The target is the RelE toxin of the RelE / RelB toxin-antitoxin system from Pseudomonadota.

Target sequence: MLTTITELPEYIKRADSLLTDFERRAVIDYLAEHPLAGDVMEGTGGIRKLRWGRGSKGKSGGVRVIYYYHDQRIPLYLLTMFGKGERANLSKADRNALSRLVSILVRTALEVNHG

Starting binder sequence: MSSFERAIYALAYMLQRPGIIRLMIDPKTGDVKYEAILPNGKSVTLIIEKKKIKLIVKGKEESEDISKENEKKVLKKYGKKVVEKLDELEKESQ

Structure prediction before any mutation:
Amino acid sequence: MLTTITELPEYIKRADSLLTDFERRAVIDYLAEHPLAGDVMEGTGGIRKLRWGRGSKGKSGGVRVIYYYHDQRIPLYLLTMFGKGERANLSKADRNALSRLVSILVRTALEVNHG
Amino acid sequence: MSSFERAIYALAYMLQRPGIIRLMIDPKTGDVKYEAILPNGKSVTLIIEKKKIKLIVKGKEESEDISKENEKKVLKKYGKKVVEKLDELEKESQ
């Protein structure tokens, strides 16, 4: 469980709105140990969606954590988050935008290895 | 696609280690902030402003002026400093 977790700006904004500090840490600890737990969203190049319950306190207040993980050589990127009641899934436009961001993240990682 | 945007994500990649990296971008000013948080809770903060870069460790700040001429060199220098400070803080944990 020595996975680097990188929170990107949209994830931080959404998590500040939707989760307590304790819950934010709990999500991170879980994904550091279980990076493949989320389901791959087809057509996105490997972006995953994790259904996250907020325990007994949040009986209808779960969230969906959207993240990218390939392997230990690249950080696990926390991309965004949505409340369970906010939407069931990402729109096509949202998926396309996130796929573009992931492409940039992967390309820059490859470039750093060369330079 | 910009050279600066690539440097921002390249730096985040360079900082990878067990722990959390928070990348924040102020939408009004464009200021970039990295907060690298170790499993033991200790952290290093790097702030990149238009004309200055700031490194904060244990509440102590060091900074350096940046310009378009030295931006790449200063970013690389401070990326290495962040790694060094994180290594030091890791050794302080049990």
């Amino acid at each position: 469980m020595l996975t680097t977790i990188t929170e990107l700006p949209e994830y931080i904004k959404r998590a500040d709105s939707l989760l307590t500090d304790f819950e934010r840490r709990a999500v991170i600890d879980y994904l550091a140990e279980h990076p493949l737990a989320g389901d791959v969203m087809e057509g996105t190049g490997g972006i995953r969606k994790l259904r996250w319950g907020r325990g007994s306190k949040g009986k209808s207040g779960g969230v969906r954590v959207i993240y990218y993980y390939h392997d230990q050589r690249i950080p696990l990127y926390l991309l965004t988050m949505f409340g369970k009641g906010e939407r069931a899934n990402l729109s096509k436009a949202d998926r396309n935008a996130l796929s573009r961001l992931v492409s940039i993240l992967v390309r820059t990682a490859l470039e750093v290895n060369h330079g | 696609m910009s050279s600066f945007e690539r440097a921002i994500y390249a730096l985040a990649y360079m900082l990878q280690r067990p722990g959390i990296i928070r990348l924040m971008i102020d939408p009004k000013t464009g200021d970039v902030k990295y907060e690298a948080i170790l499993p033991n809770g200790k952290s290093v903060t790097l702030i990149i402003e238009k004309k200055k870069i700031k490194l904060i460790v244990k509440g102590k700040e060091e900074s350096e002026d940046i310009s378009k001429e030295n931006e790449k060199k200063v970013l690389k220098k401070y990326g290495k400093k962040v790694v060094e400070k994180l290594d030091e803080l890791e050794k302080e944990s049990q």

Every structure and binding outcome here comes from computation, not from experiment.

What does Y13K, in the binder's first helix, do to the starting design?

Prediction: Essentially no change. Tyrosine touches target A109, V112 and N113 and hydrogen bonds to N113, whereas lysine keeps only V112. The binder shifts, bringing its F4 and I8 against the target while its Y9 and Q16 give up contacts. These effects may cancel. The starting sequence remains the working design.

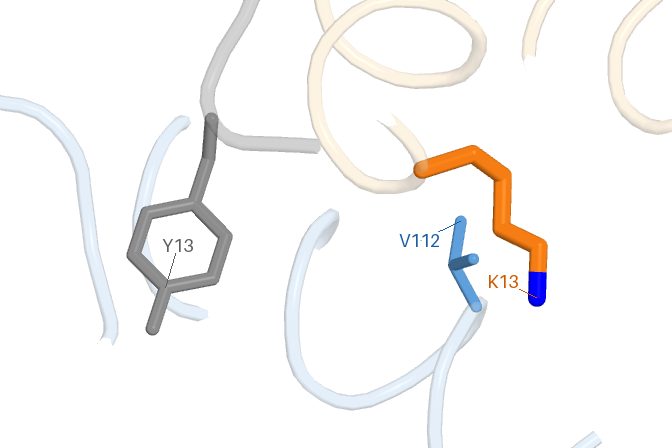
Y13K beside target V112, with the old side chain in gray, the new one in orange and the target in blue. Only one of the repeated predictions is pictured each time, with dashes for its possible hydrogen bonds; some don't hold up in repeat predictions, and the text doesn't count them.

How does the binder fare with I20L and L23P in its first strand?

Prediction: A loss. Binder I20 touches target I28, while L23 lies against target L8 and P9 and shares a backbone hydrogen bond with target E7. The mutant cannot be placed reliably. Proline lacks a backbone NH and may disrupt the strand pairing, though I20L could also contribute.

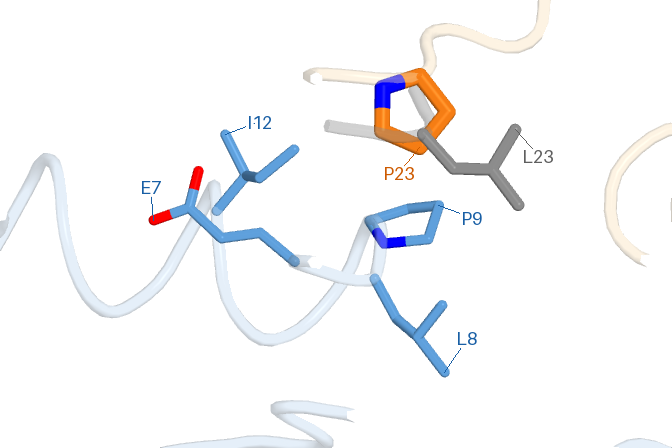
L23P with target E7, L8, P9 and I12.

What follows from P18Y, in the loop before that strand?

Prediction: Binding suffers a predicted loss. Proline rests against target L2, but with tyrosine the bound arrangement becomes uncertain. The loop may need proline's rigidity or small size to line up the strand.

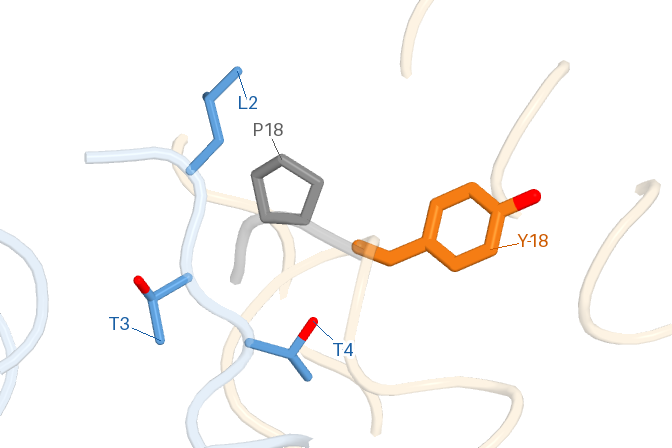
P18Y overlaid on the earlier pose, near target L2, T3 and T4.

What happens when A12N in the helix is combined with L23M in the strand?

Prediction: A gain, and this mutant becomes the working design. Alanine has no consistent partner, whereas asparagine reaches target A109 and V112. Methionine keeps leucine's contacts with target E7, L8 and P9. The binder also shifts: its F4 meets target L101 and I104, and its E5 forms a salt bridge with target R107, while its Y9 and Y13 shed some contacts. The reseated helix may explain the gain, but neither mutation can be credited alone.

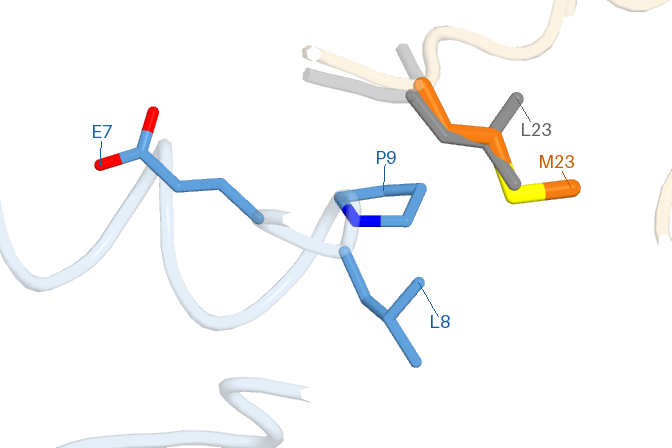
L23M with target E7, L8 and P9.

How do Y9H in the helix and I20D in the strand affect the binder?

Prediction: The pair brings a large loss. Binder Y9 covers target T108, E111 and V112, and I20 meets target I28. No dependable complex emerges for the mutant. A charge beside hydrophobic I28 is plausibly costly, as may be the smaller ring at position 9.

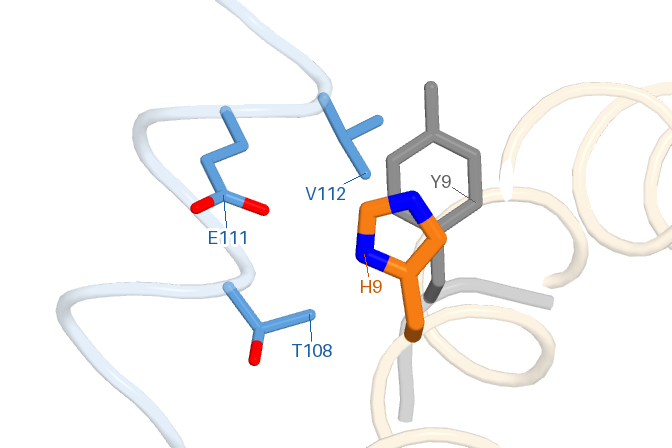
Y9H with target T108, E111 and V112.

What is the effect of I8L in the helix?

Prediction: Little difference, so I8 stays. Both side chains touch target L105 and T108. Leucine adds target I104, and binder I21 picks up target T6, without evident benefit. Either hydrophobic shape seems to suit this patch.

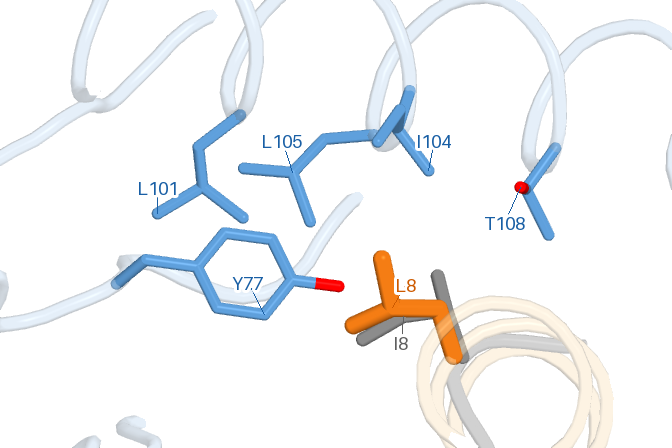
I8L among target Y77, L101, I104, L105 and T108.

Where does the helix mutation Y13H leave the design?

Prediction: With a gain, and H13 joins the working design. Histidine touches target V112, just as tyrosine does in the current pose. Elsewhere, binder I21 and R22 add packing against target T6 and E7, respectively. A compact ring may let the strand settle, though the unchanged local contact does not itself explain the result.

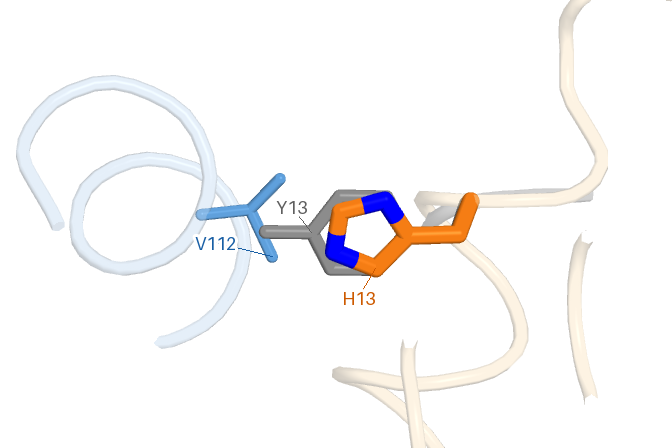
Y13H next to target V112.

What does R22I do in the strand?

Prediction: It causes a large loss. Arginine lies along target E7 and I12 and forms a salt bridge with E7, despite the nearby positive charge of target R24. With isoleucine, the binder's placement is unresolved. The salt bridge appears to be worth more than any relief from repulsion.

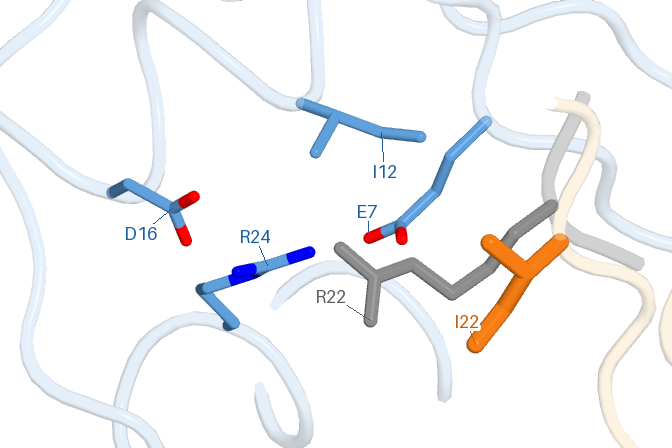
R22I with target E7, I12, D16 and R24.

How does a mutant carrying N12M in the helix and R22F in the strand compare?

Prediction: The computed loss is large. Binder N12 normally meets target A109 and V112, and R22 pairs with target E7, but this mutant has no trustworthy bound structure. Phenylalanine, like isoleucine, cannot form the salt bridge, which may be explanation enough. The effect of N12M remains unknown.

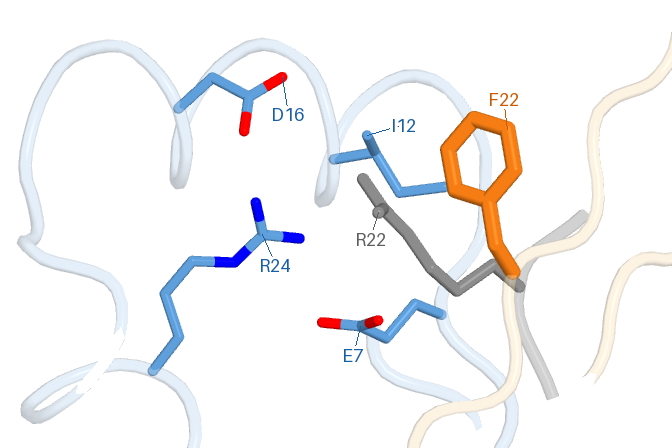
R22F overlaid on the earlier pose, near target E7, I12, D16 and R24.

What comes of L15E, in the loop after the helix?

Prediction: No appreciable change, and L15 is kept. Leucine touches target T4 and P75, while glutamate finds no lasting partner. Binder N12 gains a hydrogen bond to target Y77 and contact with target I74, and binder E5 reaches target I104. These additions may offset what is lost here and at binder F4, Y9 and L11.

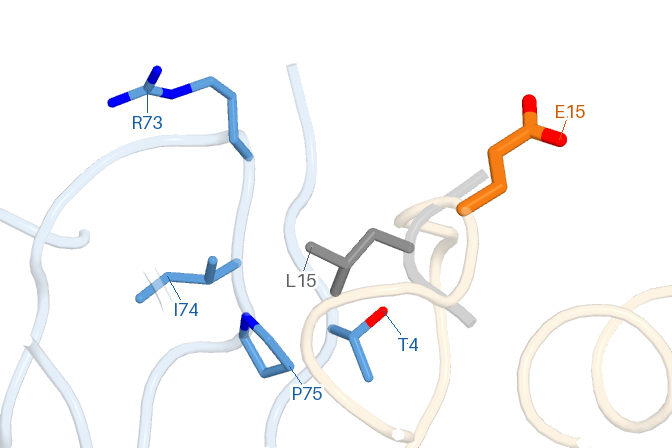
L15E with target T4, R73, I74 and P75.

How does the binder respond to Y9N and L11W, both in the helix?

Prediction: A large loss follows. In the working design, Y9 touches target T108 and V112, and L11 sits against target T6, P75 and Y77. The mutant's position is too uncertain to assign contacts. Tryptophan may be too bulky, asparagine may cover too little surface, or both.

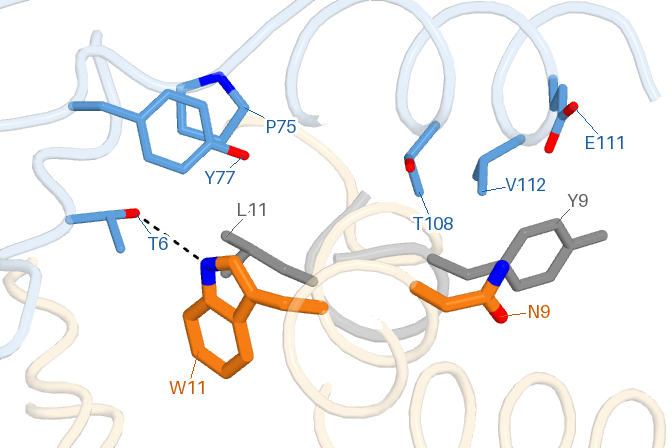
L11W and Y9N with target T6, P75, Y77, T108, E111 and V112.

What happens with N12A and M23L, which restore the starting residues at those positions?

Prediction: The reversal gives a large loss. Alanine gives up target A109 and V112. Leucine keeps the backbone bond to target E7 and contact with P9, but loses target L8. The salt bridge from binder E5 to target R107 disappears, and binder F4 and L11 leave target I104 and T6, respectively. This supports keeping N12 and M23 without separating their contributions.

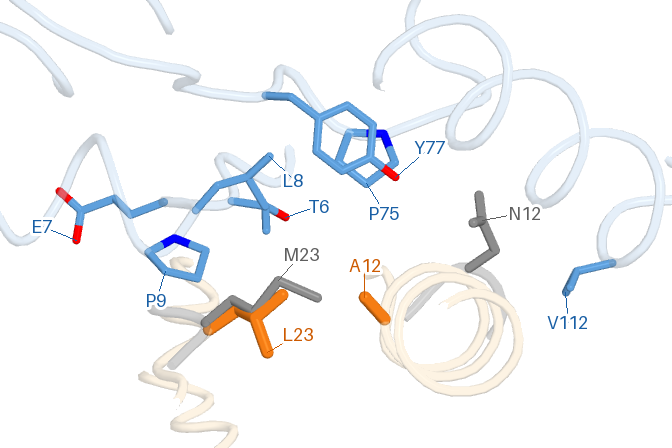
M23L and N12A with target residues including E7, L8, P9 and V112.

What results from L11F in the helix together with I20R in the strand?

Prediction: A large loss, with no convincing placement on the target. Phenylalanine may crowd the site that leucine fills at target T6, P75 and Y77. Arginine, like aspartate earlier, puts a charge where isoleucine meets target I28. Either mutation could be responsible.

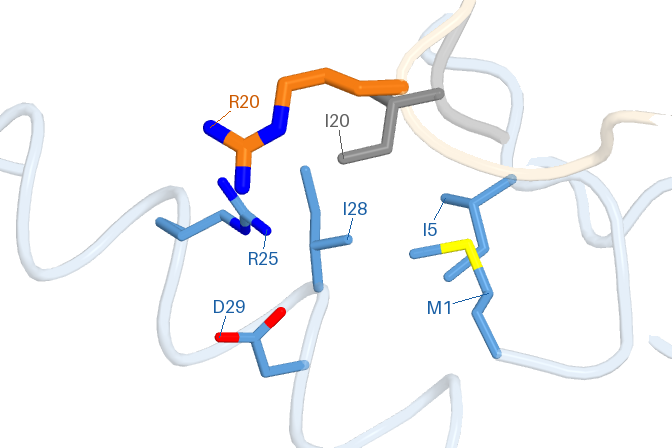
I20R overlaid on the earlier pose, near target M1, I5, R25, I28 and D29.

How do the helix mutations E5A and I8L act together?

Prediction: They produce a large loss. Alanine only grazes target T108 and cannot replace glutamate's salt bridge to target R107. Leucine again adds target I104, while binder Y9 and I21 lose target T108 and T6, respectively. Since I8L alone is neutral in an earlier working design, E5A is the likelier cause.

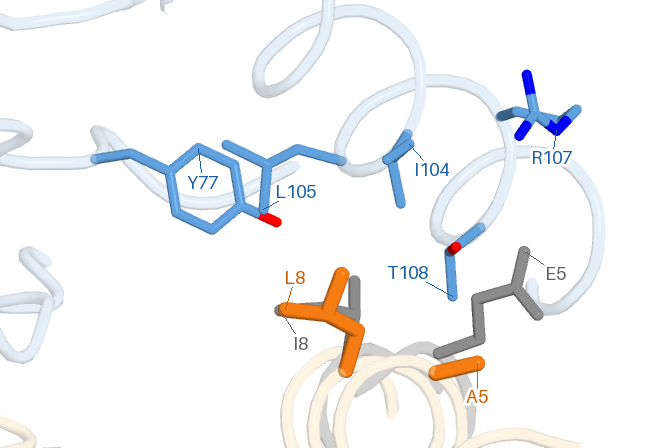
I8L and E5A with target Y77, I104, L105, R107 and T108.

What is the outcome of L15Y in the loop?

Prediction: Modelled binding shows a loss. Tyrosine keeps leucine's contacts with target T4 and P75, adds target R73 and hydrogen bonds to the backbone of target Q72. However, binder L11 loses target P75. The larger ring may displace more useful packing, so extra contacts need not mean a better design.

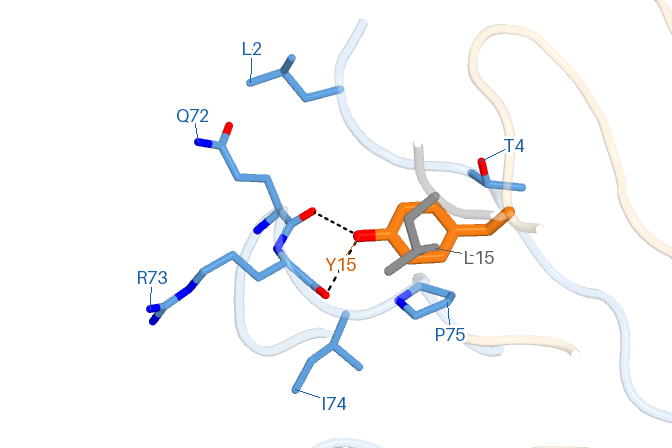
L15Y with target residues including T4, Q72, R73 and P75.

How does R22P in the strand fare?

Prediction: The result is a large loss, with no reliable binding mode. Proline cannot reproduce arginine's reach across target E7 and I12, and it may distort the strand. Every replacement tried at this position removes the charge that pairs with E7, suggesting a shared cause.

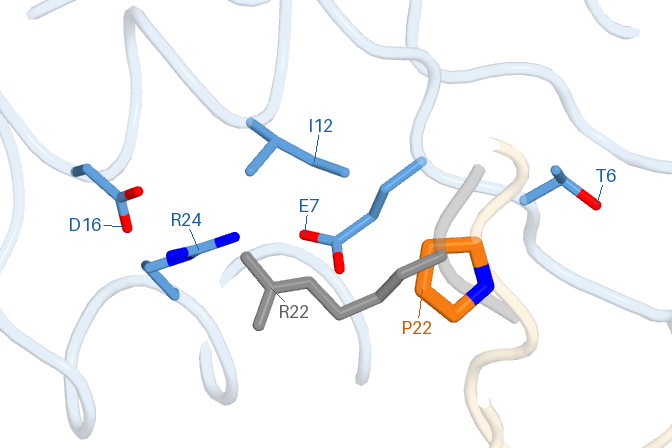
R22P overlaid on the earlier pose, near target T6, E7, I12, D16 and R24.

What do L11V in the helix and I20V in the strand do?

Prediction: Probably a loss, so neither is kept. Where binder L11 rests against target T6, P75 and Y77, valine only skims these and target T4. Binder V20 retains target I28 and adds E7, while binder L15 loses target T4. The shorter reach at position 11 may be the cause, though it is not tested alone.

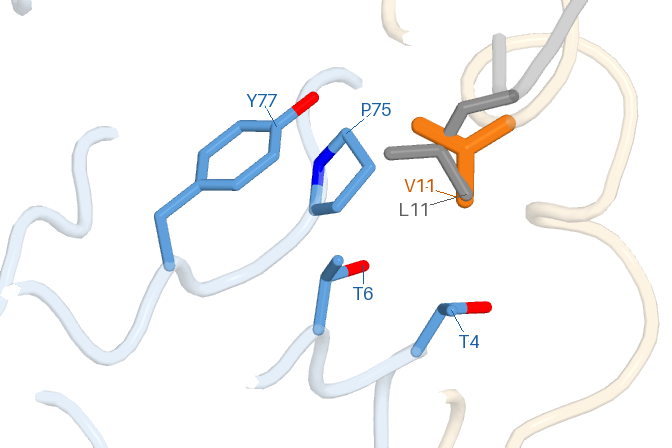
L11V with target T4, T6, P75 and Y77.

What difference does M24Y make in the strand?

Prediction: A large gain, and Y24 enters the working design. Methionine only brushes target P9 and I12, whereas tyrosine sits against I12. Its broad, rigid ring plausibly covers this hydrophobic side chain better than flexible methionine does.

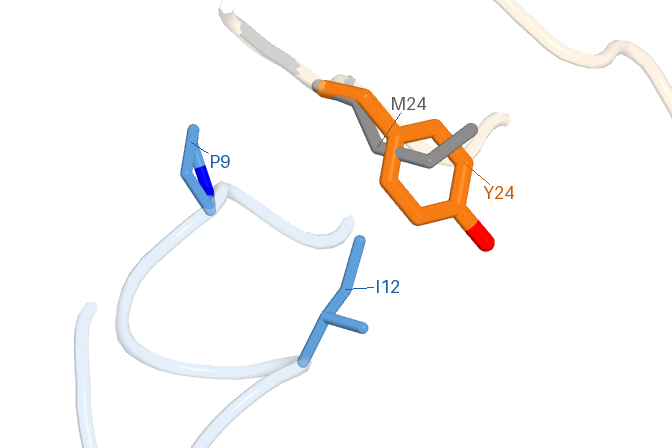
M24Y with target P9 and I12.

What does M23Y do at the neighbouring strand position?

Prediction: Here the expected loss is large. Methionine fits against target L8 and P9, with its backbone bonded to target E7, but the tyrosine mutant has no well-defined placement. Adjacent strand side chains point in opposite directions, so this one may face a site with room for leucine or methionine but not an aromatic ring.

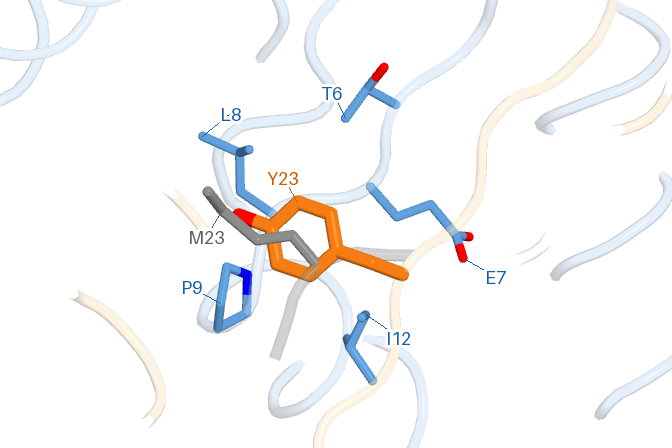
M23Y with target T6, E7, L8, P9 and I12.

The best design overall carries A12N, Y13H, L23M and M24Y, for a large predicted gain over the start and a confidently modelled interface.

Final binder sequence: MSSFERAIYALNHMLQRPGIIRMYIDPKTGDVKYEAILPNGKSVTLIIEKKKIKLIVKGKEESEDISKENEKKVLKKYGKKVVEKLDELEKESQ

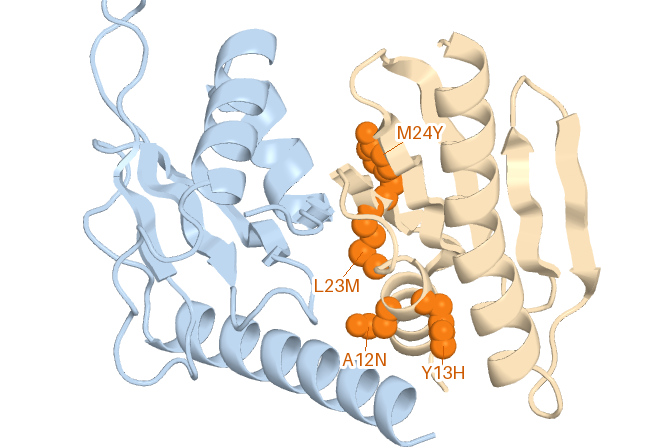
The final complex, with the target in pale blue, the binder in pale orange and the side chains that differ from the start as orange spheres.

The predictions favor a binder that pairs its backbone with the target's strand, through G19, I21 and M23 opposite target I5 and E7. Along this stretch, they favor hydrophobic I20 against target I28, positive R22 beside target E7, flexible M23 at target L8 and P9, and aromatic Y24 on target I12, with P18 kept in the preceding loop.

On the binder's helix, the favored arrangement sets F4, I8 and Y9 along the largely hydrophobic target surface from L101 to V112, and negative E5 beside target R107. Medium-sized L11 fills the site at target T6, P75 and Y77, while compact, polar N12 and H13 meet target V112. Binder position 8 tolerates leucine, and position 15 tolerates glutamate.

The predictions argue against removing either salt bridge, putting proline in the strand, or placing tyrosine at binder positions 15, 18 or 23. With less certainty, because these mutations come in pairs, they also disfavor a charge at position 20, a smaller side chain at 9, and one larger or smaller than leucine at 11.